Researcher: The target is a DUF3795 domain-containing protein from Bacillota.

Target sequence: MNITRCGYCCDLCKAFEPNIKENDQRKELSKAWKDYYDLDILEEDIHCDGCRCEKENRKLIDTNCSVRKCVIEENLNHCGECNKYPCSTFNQRQGLSANEAKEKLGENYDASKYNEYLLAYDNKSRIDEYKKINFNK

Starting nanobody, numbered sequentially rather than by an antibody scheme: QWQLVESGGGLVQAGGSLRLSCTASGFTVSSYTNGWYRQTAGNEREWVAFIRLVGKTDYADSVKGRFTISRDNAKNTVYLQMNSLKPEDTAVYYCAAWQVLPFSYTHWGQGTPVTVSS

Co-folded model of the target and the binder:
Amino acid sequence: MNITRCGYCCDLCKAFEPNIKENDQRKELSKAWKDYYDLDILEEDIHCDGCRCEKENRKLIDTNCSVRKCVIEENLNHCGECNKYPCSTFNQRQGLSANEAKEKLGENYDASKYNEYLLAYDNKSRIDEYKKINFNK
Amino acid sequence: QWQLVESGGGLVQAGGSLRLSCTASGFTVSSYTNGWYRQTAGNEREWVAFIRLVGKTDYADSVKGRFTISRDNAKNTVYLQMNSLKPEDTAVYYCAAWQVLPFSYTHWGQGTPVTVSS
């Protein structure tokens, strides 16, 4: 599983370059981003090389992410390895869980659409599960 | 052109209350995560509270139980109700708005000073 430093999942993200090359779903992603996050981003503008890409000319969705900076400075793999988690820096990058998306959209919520296009951004659930497994050791 | 404008700051005695307002123009506050930060001279900006896109709130430990963040979508405004104020709450208060997904940019207000006298 290709997890970003804040717990997004690149393997599930339709903006991730390898996923675009395999099956370009940026039109559908653009609409899902608008519907769930109120983002106005055209499909042709969607491109992400991944949080862990180190190429000089890499394209990232967020070039100034404070979580990425923090995790690198603390020499961690992701926020799940941090003793201060959850913190305000992480909370600023927290995406919508399925329950939160349902709360926001009400009758317009579509579970199939959420799972296909937006589950990638449910980072808190993913990091919490990591810490639960590793804390119980 | 979008803006965030804070208001409601001022001088207040310890134990008193203030309500800060942050009004957005050029964008809709309910499409964003909204937060309040504060800064004292010689220090970095400190997080105080935020309200997530879905309305869930969170607070710094130093203000829990005394401060309340809220949002009025009809007025396109975010509030910080500050009760039981202490001299240590003296700071310039900034509101902020950001989206957590791609192309997330933090938008900052210019700040409103709050002074709590003993």

Modeller: All structures and outcomes here come from a structure prediction model rather than measurement, and real binding may differ.

Researcher: What does p.Phe103Asp do? The binder's Phe103, in CDR3, rests against target Ile41.

Modeller: Computed binding goes up, and this becomes the working design. Asp103 hydrogen-bonds to target Thr63 and pairs its backbone with that of Ile61. These polar contacts probably outweigh the lost hydrophobic contact and the nearby negative charge of target Asp62.

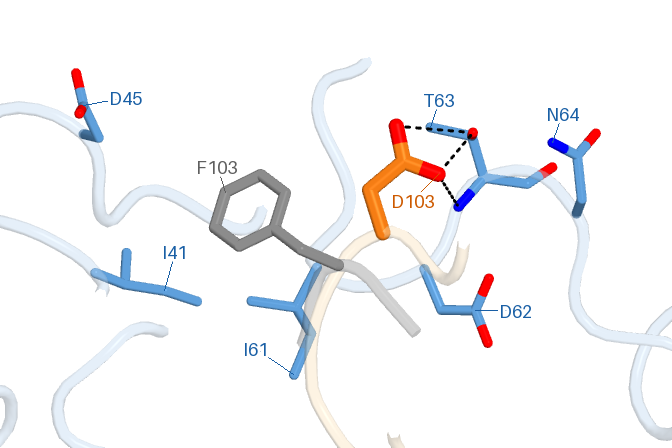
The p.Phe103Asp site with target Ile41, Ile61, Asp62 and Thr63, showing the old side chain in gray, the new in orange and target residues in blue. Only one of the repeated predictions is pictured each time, with dashes for its possible hydrogen bonds; some don't hold up in repeat predictions, and the text doesn't count them.

Researcher: And p.Thr33Asn + p.Pro102Val? Thr33 in CDR1 has no stable partner, while Pro102 in CDR3 touches target Leu39 and Ile41.

Modeller: The pair is predicted to be beneficial, and both mutations carry forward. Val102 keeps proline's partners and adds target Ile61, whereas Asn33 only grazes Gln92. Better coverage of the hydrophobic patch is plausible, though neither mutation is isolated.

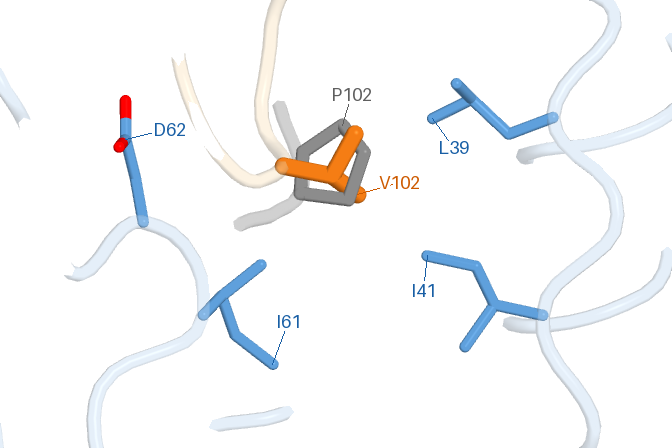
The p.Pro102Val site beside target Leu39, Ile41 and Ile61.

Researcher: What about p.Asp103Gly + p.Ser104Gly in CDR3? Asp103 hydrogen-bonds to target Ile61 and Thr63, and Ser104 to Asp62.

Modeller: The prediction is neutral, so the working design stays. Gly103 keeps the backbone bond to target Ile61, but the bonds to Thr63 and Asp62 disappear. New hydrogen bonds from binder Ser31 and Leu101 to target Asp38 and Arg93, respectively, may compensate.

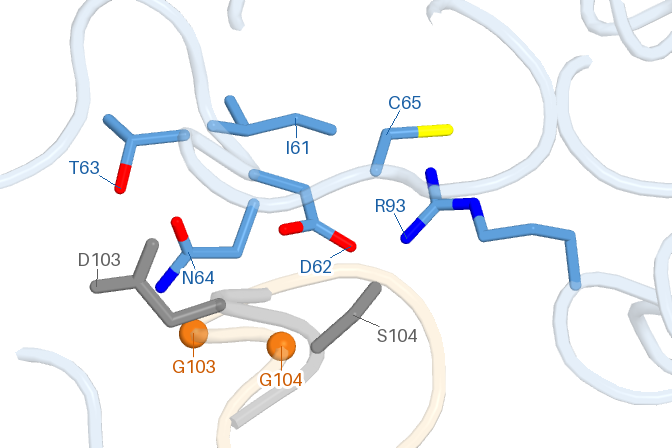
The p.Asp103Gly + p.Ser104Gly sites with target Ile61, Asp62, Thr63 and Asn64.

Researcher: How does p.Arg52Met + p.Val102Met fare? Arg52 in CDR2 touches target Gln94, bonds to the Gly95 backbone and forms a salt bridge with Glu100. Binder Val102 covers target Leu39, Ile41 and Ile61.

Modeller: Computed binding hardly moves, and neither mutation is kept. Met52 just brushes target Asn91, and Met102 retains only Ile61. Binder Phe50 gains packing against target Ser88 and Gln92, but the contacts don't fully explain why the losses are tolerated.

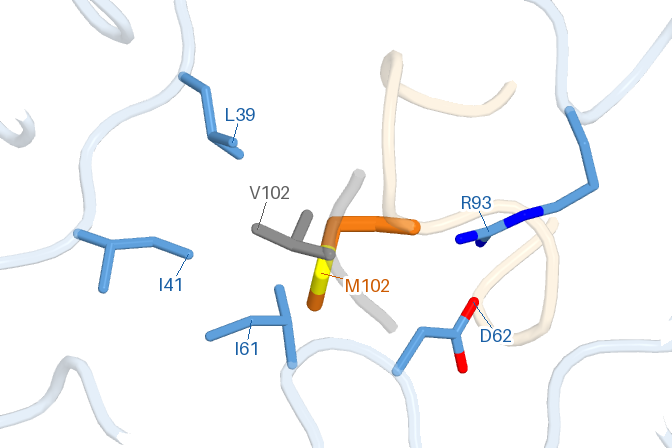
The p.Val102Met site with target Leu39, Ile41 and Ile61.

Researcher: What happens with p.Leu101His + p.Ser104Asp? Leu101 in CDR3 nestles among target Tyr8, Trp33, Tyr37, Leu39 and Tyr121, while binder Ser104 bonds to target Asp62.

Modeller: This variant is predicted to be deleterious and is dropped. His101 loses target Trp33, and Asp104 switches from Asp62 to Asn64. A polar histidine may suit the hydrophobic pocket poorly, or the new carboxylate may be repelled by target Asp62.

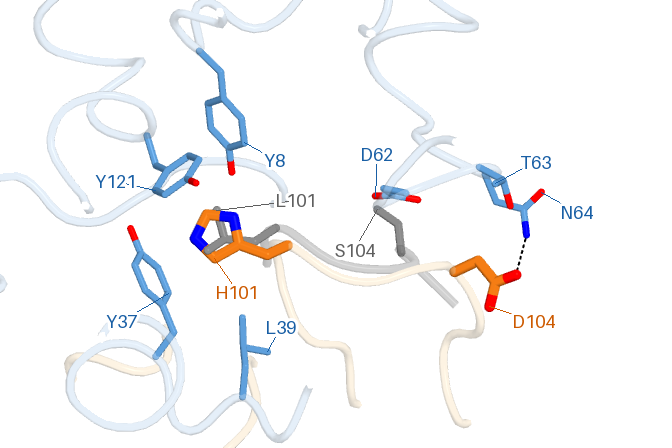
The p.Leu101His + p.Ser104Asp sites with target Tyr8, Tyr37, Asp62, Asn64 and Tyr121.

Researcher: And p.Arg52Phe + p.Asp103Gly? Binder Arg52 engages target Gln94, Gly95 and Glu100, and binder Asp103 bonds to target Ile61 and Thr63.

Modeller: It comes out neutral in the prediction, leaving the working design unchanged. Phe52 lies against target Asn91, while Gly103 only skims Ile61 and Asp62. The ring's packing and a hydrogen bond from binder Asp58 to target Asn91 may offset the lost polar contacts.

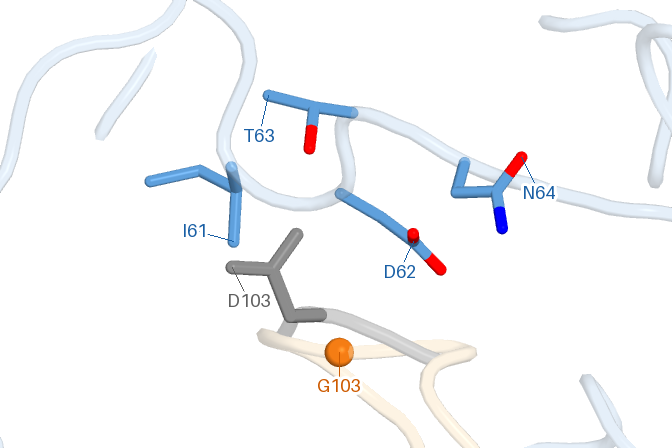
The p.Asp103Gly site beside target Ile61, Asp62 and Thr63.

Researcher: In CDR1, what does p.Ser31Asp + p.Asn33Thr do? Ser31 sits against target Asp38, and Asn33 lightly touches Gln92.

Modeller: Computed binding stays about level, and the variant isn't adopted. Asp31 still meets target Asp38 despite their like charges, and Thr33 has no lasting contact. New hydrogen bonds from binder Gln99 and Leu101 might balance the repulsion. The result also hints that Asn33 matters little.

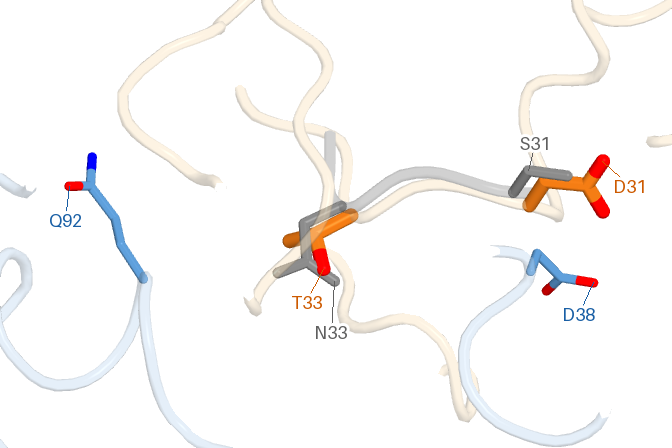
The p.Ser31Asp + p.Asn33Thr sites with target Asp38 and Gln92.

Researcher: In CDR2, what about p.Val54Gly + p.Lys56Arg? Val54 touches target Leu96 and Glu100, and Lys56 forms a salt bridge with that glutamate.

Modeller: Together they are predicted to be beneficial, and both enter the working design. Arg56 lies along target Glu100 and makes its salt bridge with Glu103, while Gly54 scarcely reaches Lys104. With binder Arg52 already paired to target Glu100, giving each positive charge its own partner may help. Removing valine could also make room, so the credit can't be divided.

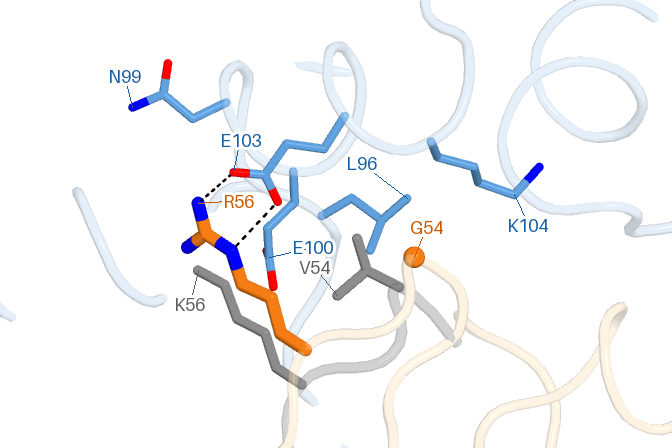
The p.Val54Gly + p.Lys56Arg sites with target Leu96, Glu100, Glu103 and Lys104.

Researcher: What follows from p.Arg56Gln + p.Ser104Ala? Binder Arg56 has those glutamate contacts, and Ser104 bonds to target Asp62 and touches Asn64.

Modeller: Computed binding goes down sharply, so both are discarded. Gln56 still touches target Glu100 but cannot form the Glu103 salt bridge. Ala104 keeps its backbone bond to target Asp62 but lacks the hydroxyl for the side-chain bond. Either loss could contribute.

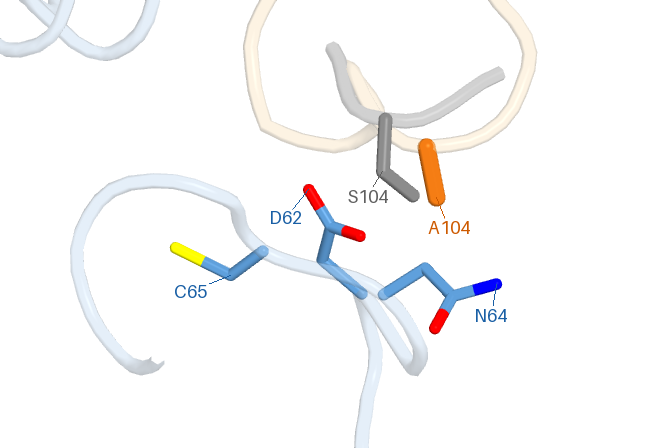
The p.Ser104Ala site with target Asp62, Asn64 and Cys65.

Researcher: And p.Phe50Gln + p.Leu101Trp? Phe50 in CDR2 rests on target Asn91 and Gln92. Binder Leu101 occupies the aromatic pocket, its backbone bonded to target Arg93.

Modeller: That is predicted to be strongly deleterious and isn't kept. No reliable binding pose emerges, so new contacts can't be described. Tryptophan may be too large for the pocket, though losing the Phe50 ring could matter too.

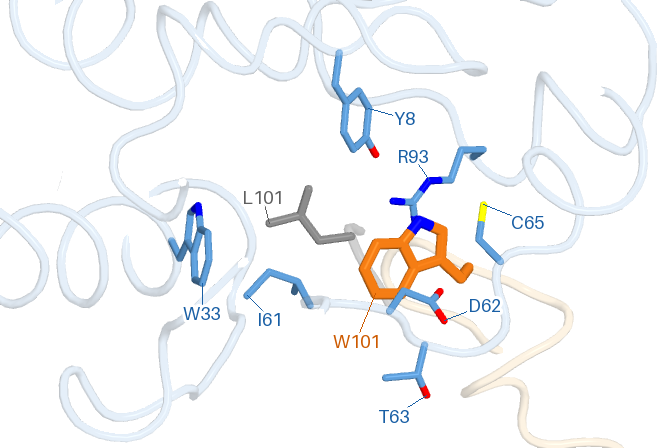
The p.Leu101Trp site, with the variant laid onto the earlier design's pose, among target Tyr8, Trp33, Ile61 and Arg93.

Researcher: How about p.Arg52Ser + p.Arg56His? These binder arginines pair with target Glu100 and Glu103, and the former also bonds to the target backbone at Gln94 and Gly95.

Modeller: Computed binding falls a long way, and the arginines stay. The pose shifts, leaving Ser52 in marginal contact with target Gln94 and Glu100, and His56 against Lys124. Earlier Arg52 replacements are tolerated with Lys56 present, so the likely problem is removing positive charge from both positions.

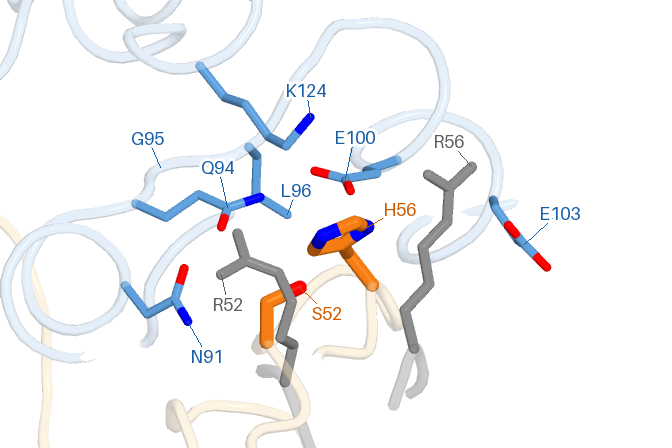
The p.Arg52Ser + p.Arg56His sites with target Gln94, Glu100, Glu103 and Lys124.

Researcher: What does p.Asp103Glu do alone? In the current working design, Asp103 touches target Gln92, forms a salt bridge with Arg93 and bonds through its backbone to Asp62.

Modeller: It is predicted to be deleterious, so aspartate remains. Glu103 trades those contacts for a backbone bond to target Ile61. Since the charge is unchanged, the longer side chain probably fits less well beside target Arg93.

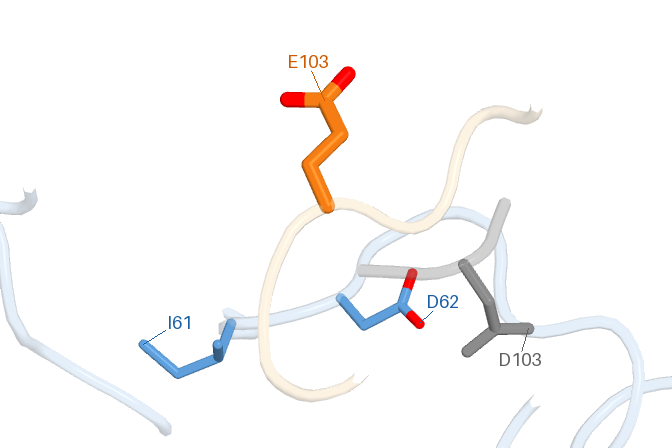
The p.Asp103Glu site, with the old binder laid onto the new pose, near target Ile61 and Asp62.

Researcher: And p.Asp103Gly alone, starting from those same contacts?

Modeller: Computed binding goes down, and the mutation is set aside. Gly103 makes only glancing contact with target Ile61 and Asp62. The neutral variants containing this glycine carry other mutations and start from a design without the salt bridge to target Arg93, so there may now be more to lose.

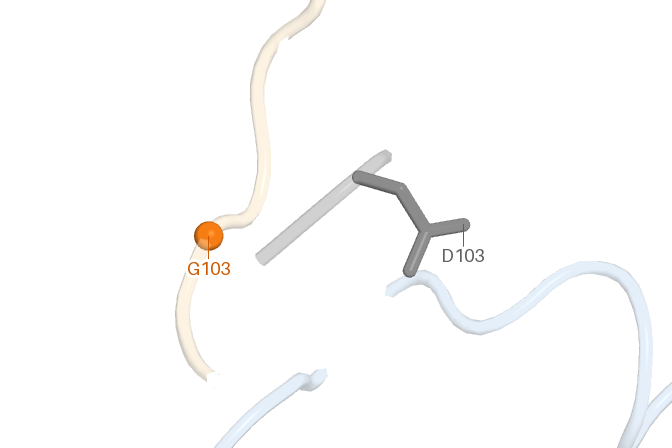
The p.Asp103Gly site, with the old binder laid onto the new pose.

Researcher: What about p.Leu53Asn? Leu53 in CDR2 sits among target Tyr37, Leu96 and Lys104.

Modeller: The predicted effect is deleterious, and leucine is retained. Asn53 gives up that packing to hydrogen-bond with target Asp38, while binder Ser31 loses its own bond to that aspartate. The polar contact apparently cannot replace leucine's hydrophobic coverage.

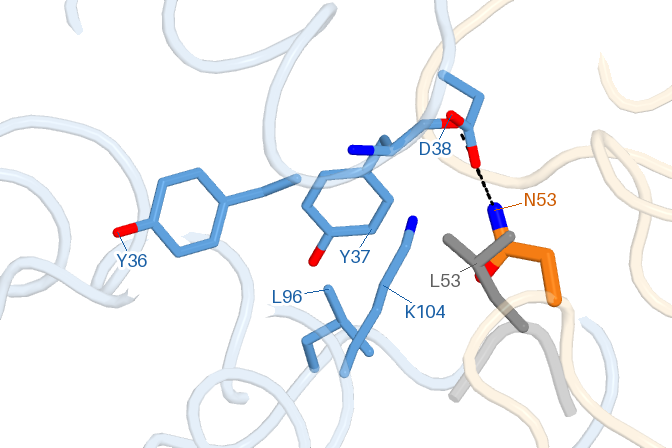
The p.Leu53Asn site with target Tyr37, Asp38, Leu96 and Lys104.

Researcher: How does p.Val102Trp + p.Thr106Glu fare in CDR3? Val102 now touches only target Ile61, and Thr106 hydrogen-bonds to target Gln92.

Modeller: Computed binding goes down steeply, and neither carries forward. Trp102 spreads across target Trp33, Leu39, Ile41, Ile46 and Ile61, and Glu106 keeps the Gln92 bond. However, binder Asp103 exchanges its packing against target Gln92 and Arg93 for bonds to Ile61 and Thr63. The bulky ring may displace the loop, or the added charge may be costly.

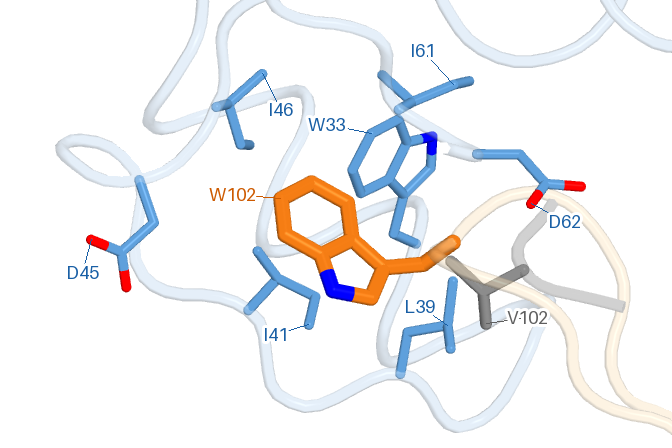
The p.Val102Trp site with target Trp33, Leu39, Ile41, Ile46 and Ile61.

Researcher: And p.Val100Ile? Val100 in CDR3 leans on target Tyr37.

Modeller: It is predicted to be neutral, so valine stays. Ile100 keeps target Tyr37 and also reaches Gly95 and Leu96. There seems to be room for the extra carbon, with little gained by filling it.

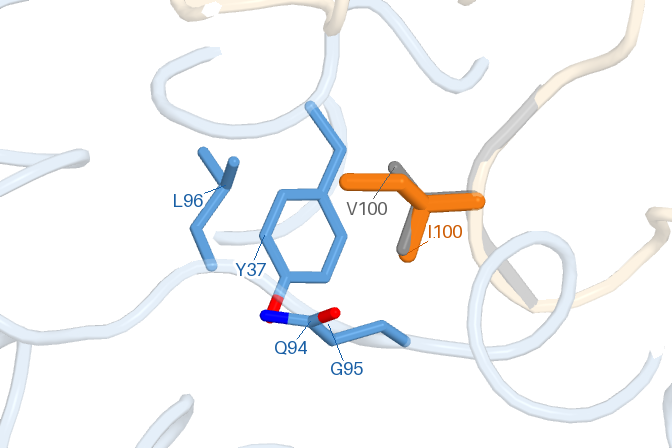
The p.Val100Ile site with target Tyr37, Gly95 and Leu96.

Researcher: Which design is best overall?

Modeller: The one carrying p.Thr33Asn + p.Val54Gly + p.Lys56Arg + p.Pro102Val + p.Phe103Asp. Its computed binding is far better than the starting nanobody's, and its interface is confidently predicted.

Its sequence: QWQLVESGGGLVQAGGSLRLSCTASGFTVSSYNNGWYRQTAGNEREWVAFIRLGGRTDYADSVKGRFTISRDNAKNTVYLQMNSLKPEDTAVYYCAAWQVLVDSYTHWGQGTPVTVSS

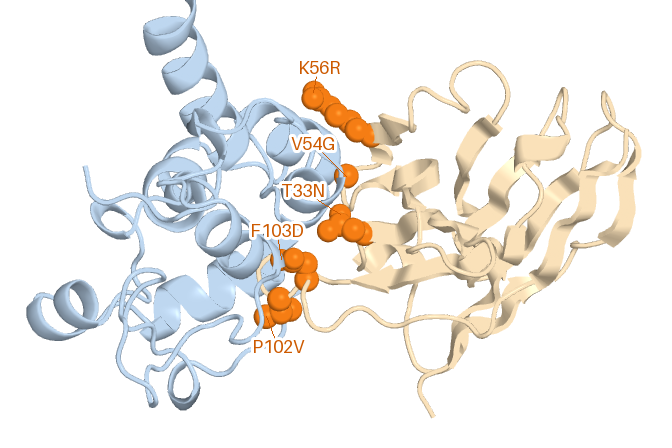
The whole final complex, with the target pale blue, the binder pale orange and side chains that differ from the start as orange spheres.

Researcher: What does this target want from a binder?

Modeller: The predictions favor moderately sized hydrophobic side chains flanked by well-placed charges. Binder Leu101 fills the target's pocket of Tyr8, Trp33, Tyr37, Leu39 and Tyr121, and binder Leu53 covers target Tyr37, Leu96 and Lys104. Valine suits binder position 102, and either valine or isoleucine suits 100.

They also favor positive charge in CDR2 facing target Glu100 and Glu103, best supplied here by Arg52 and Arg56 alongside Gly54. In CDR3, they prefer a short acidic residue at 103 for target Arg93, and possibly a hydroxyl at 104 for target Asp62. The binder's framework Tyr37, with its Phe50, Trp98 and Thr106, surrounds target Gln92, though no variant isolates those contributions.

The predictions argue against asparagine at binder position 53, glutamate or glycine at 103 in the final setting, and removing both CDR2 arginines. Histidine or tryptophan at 101 and tryptophan at 102 also look unfavorable, though each appears only with another mutation. A side chain that touches more of this target does not necessarily raise predicted binding.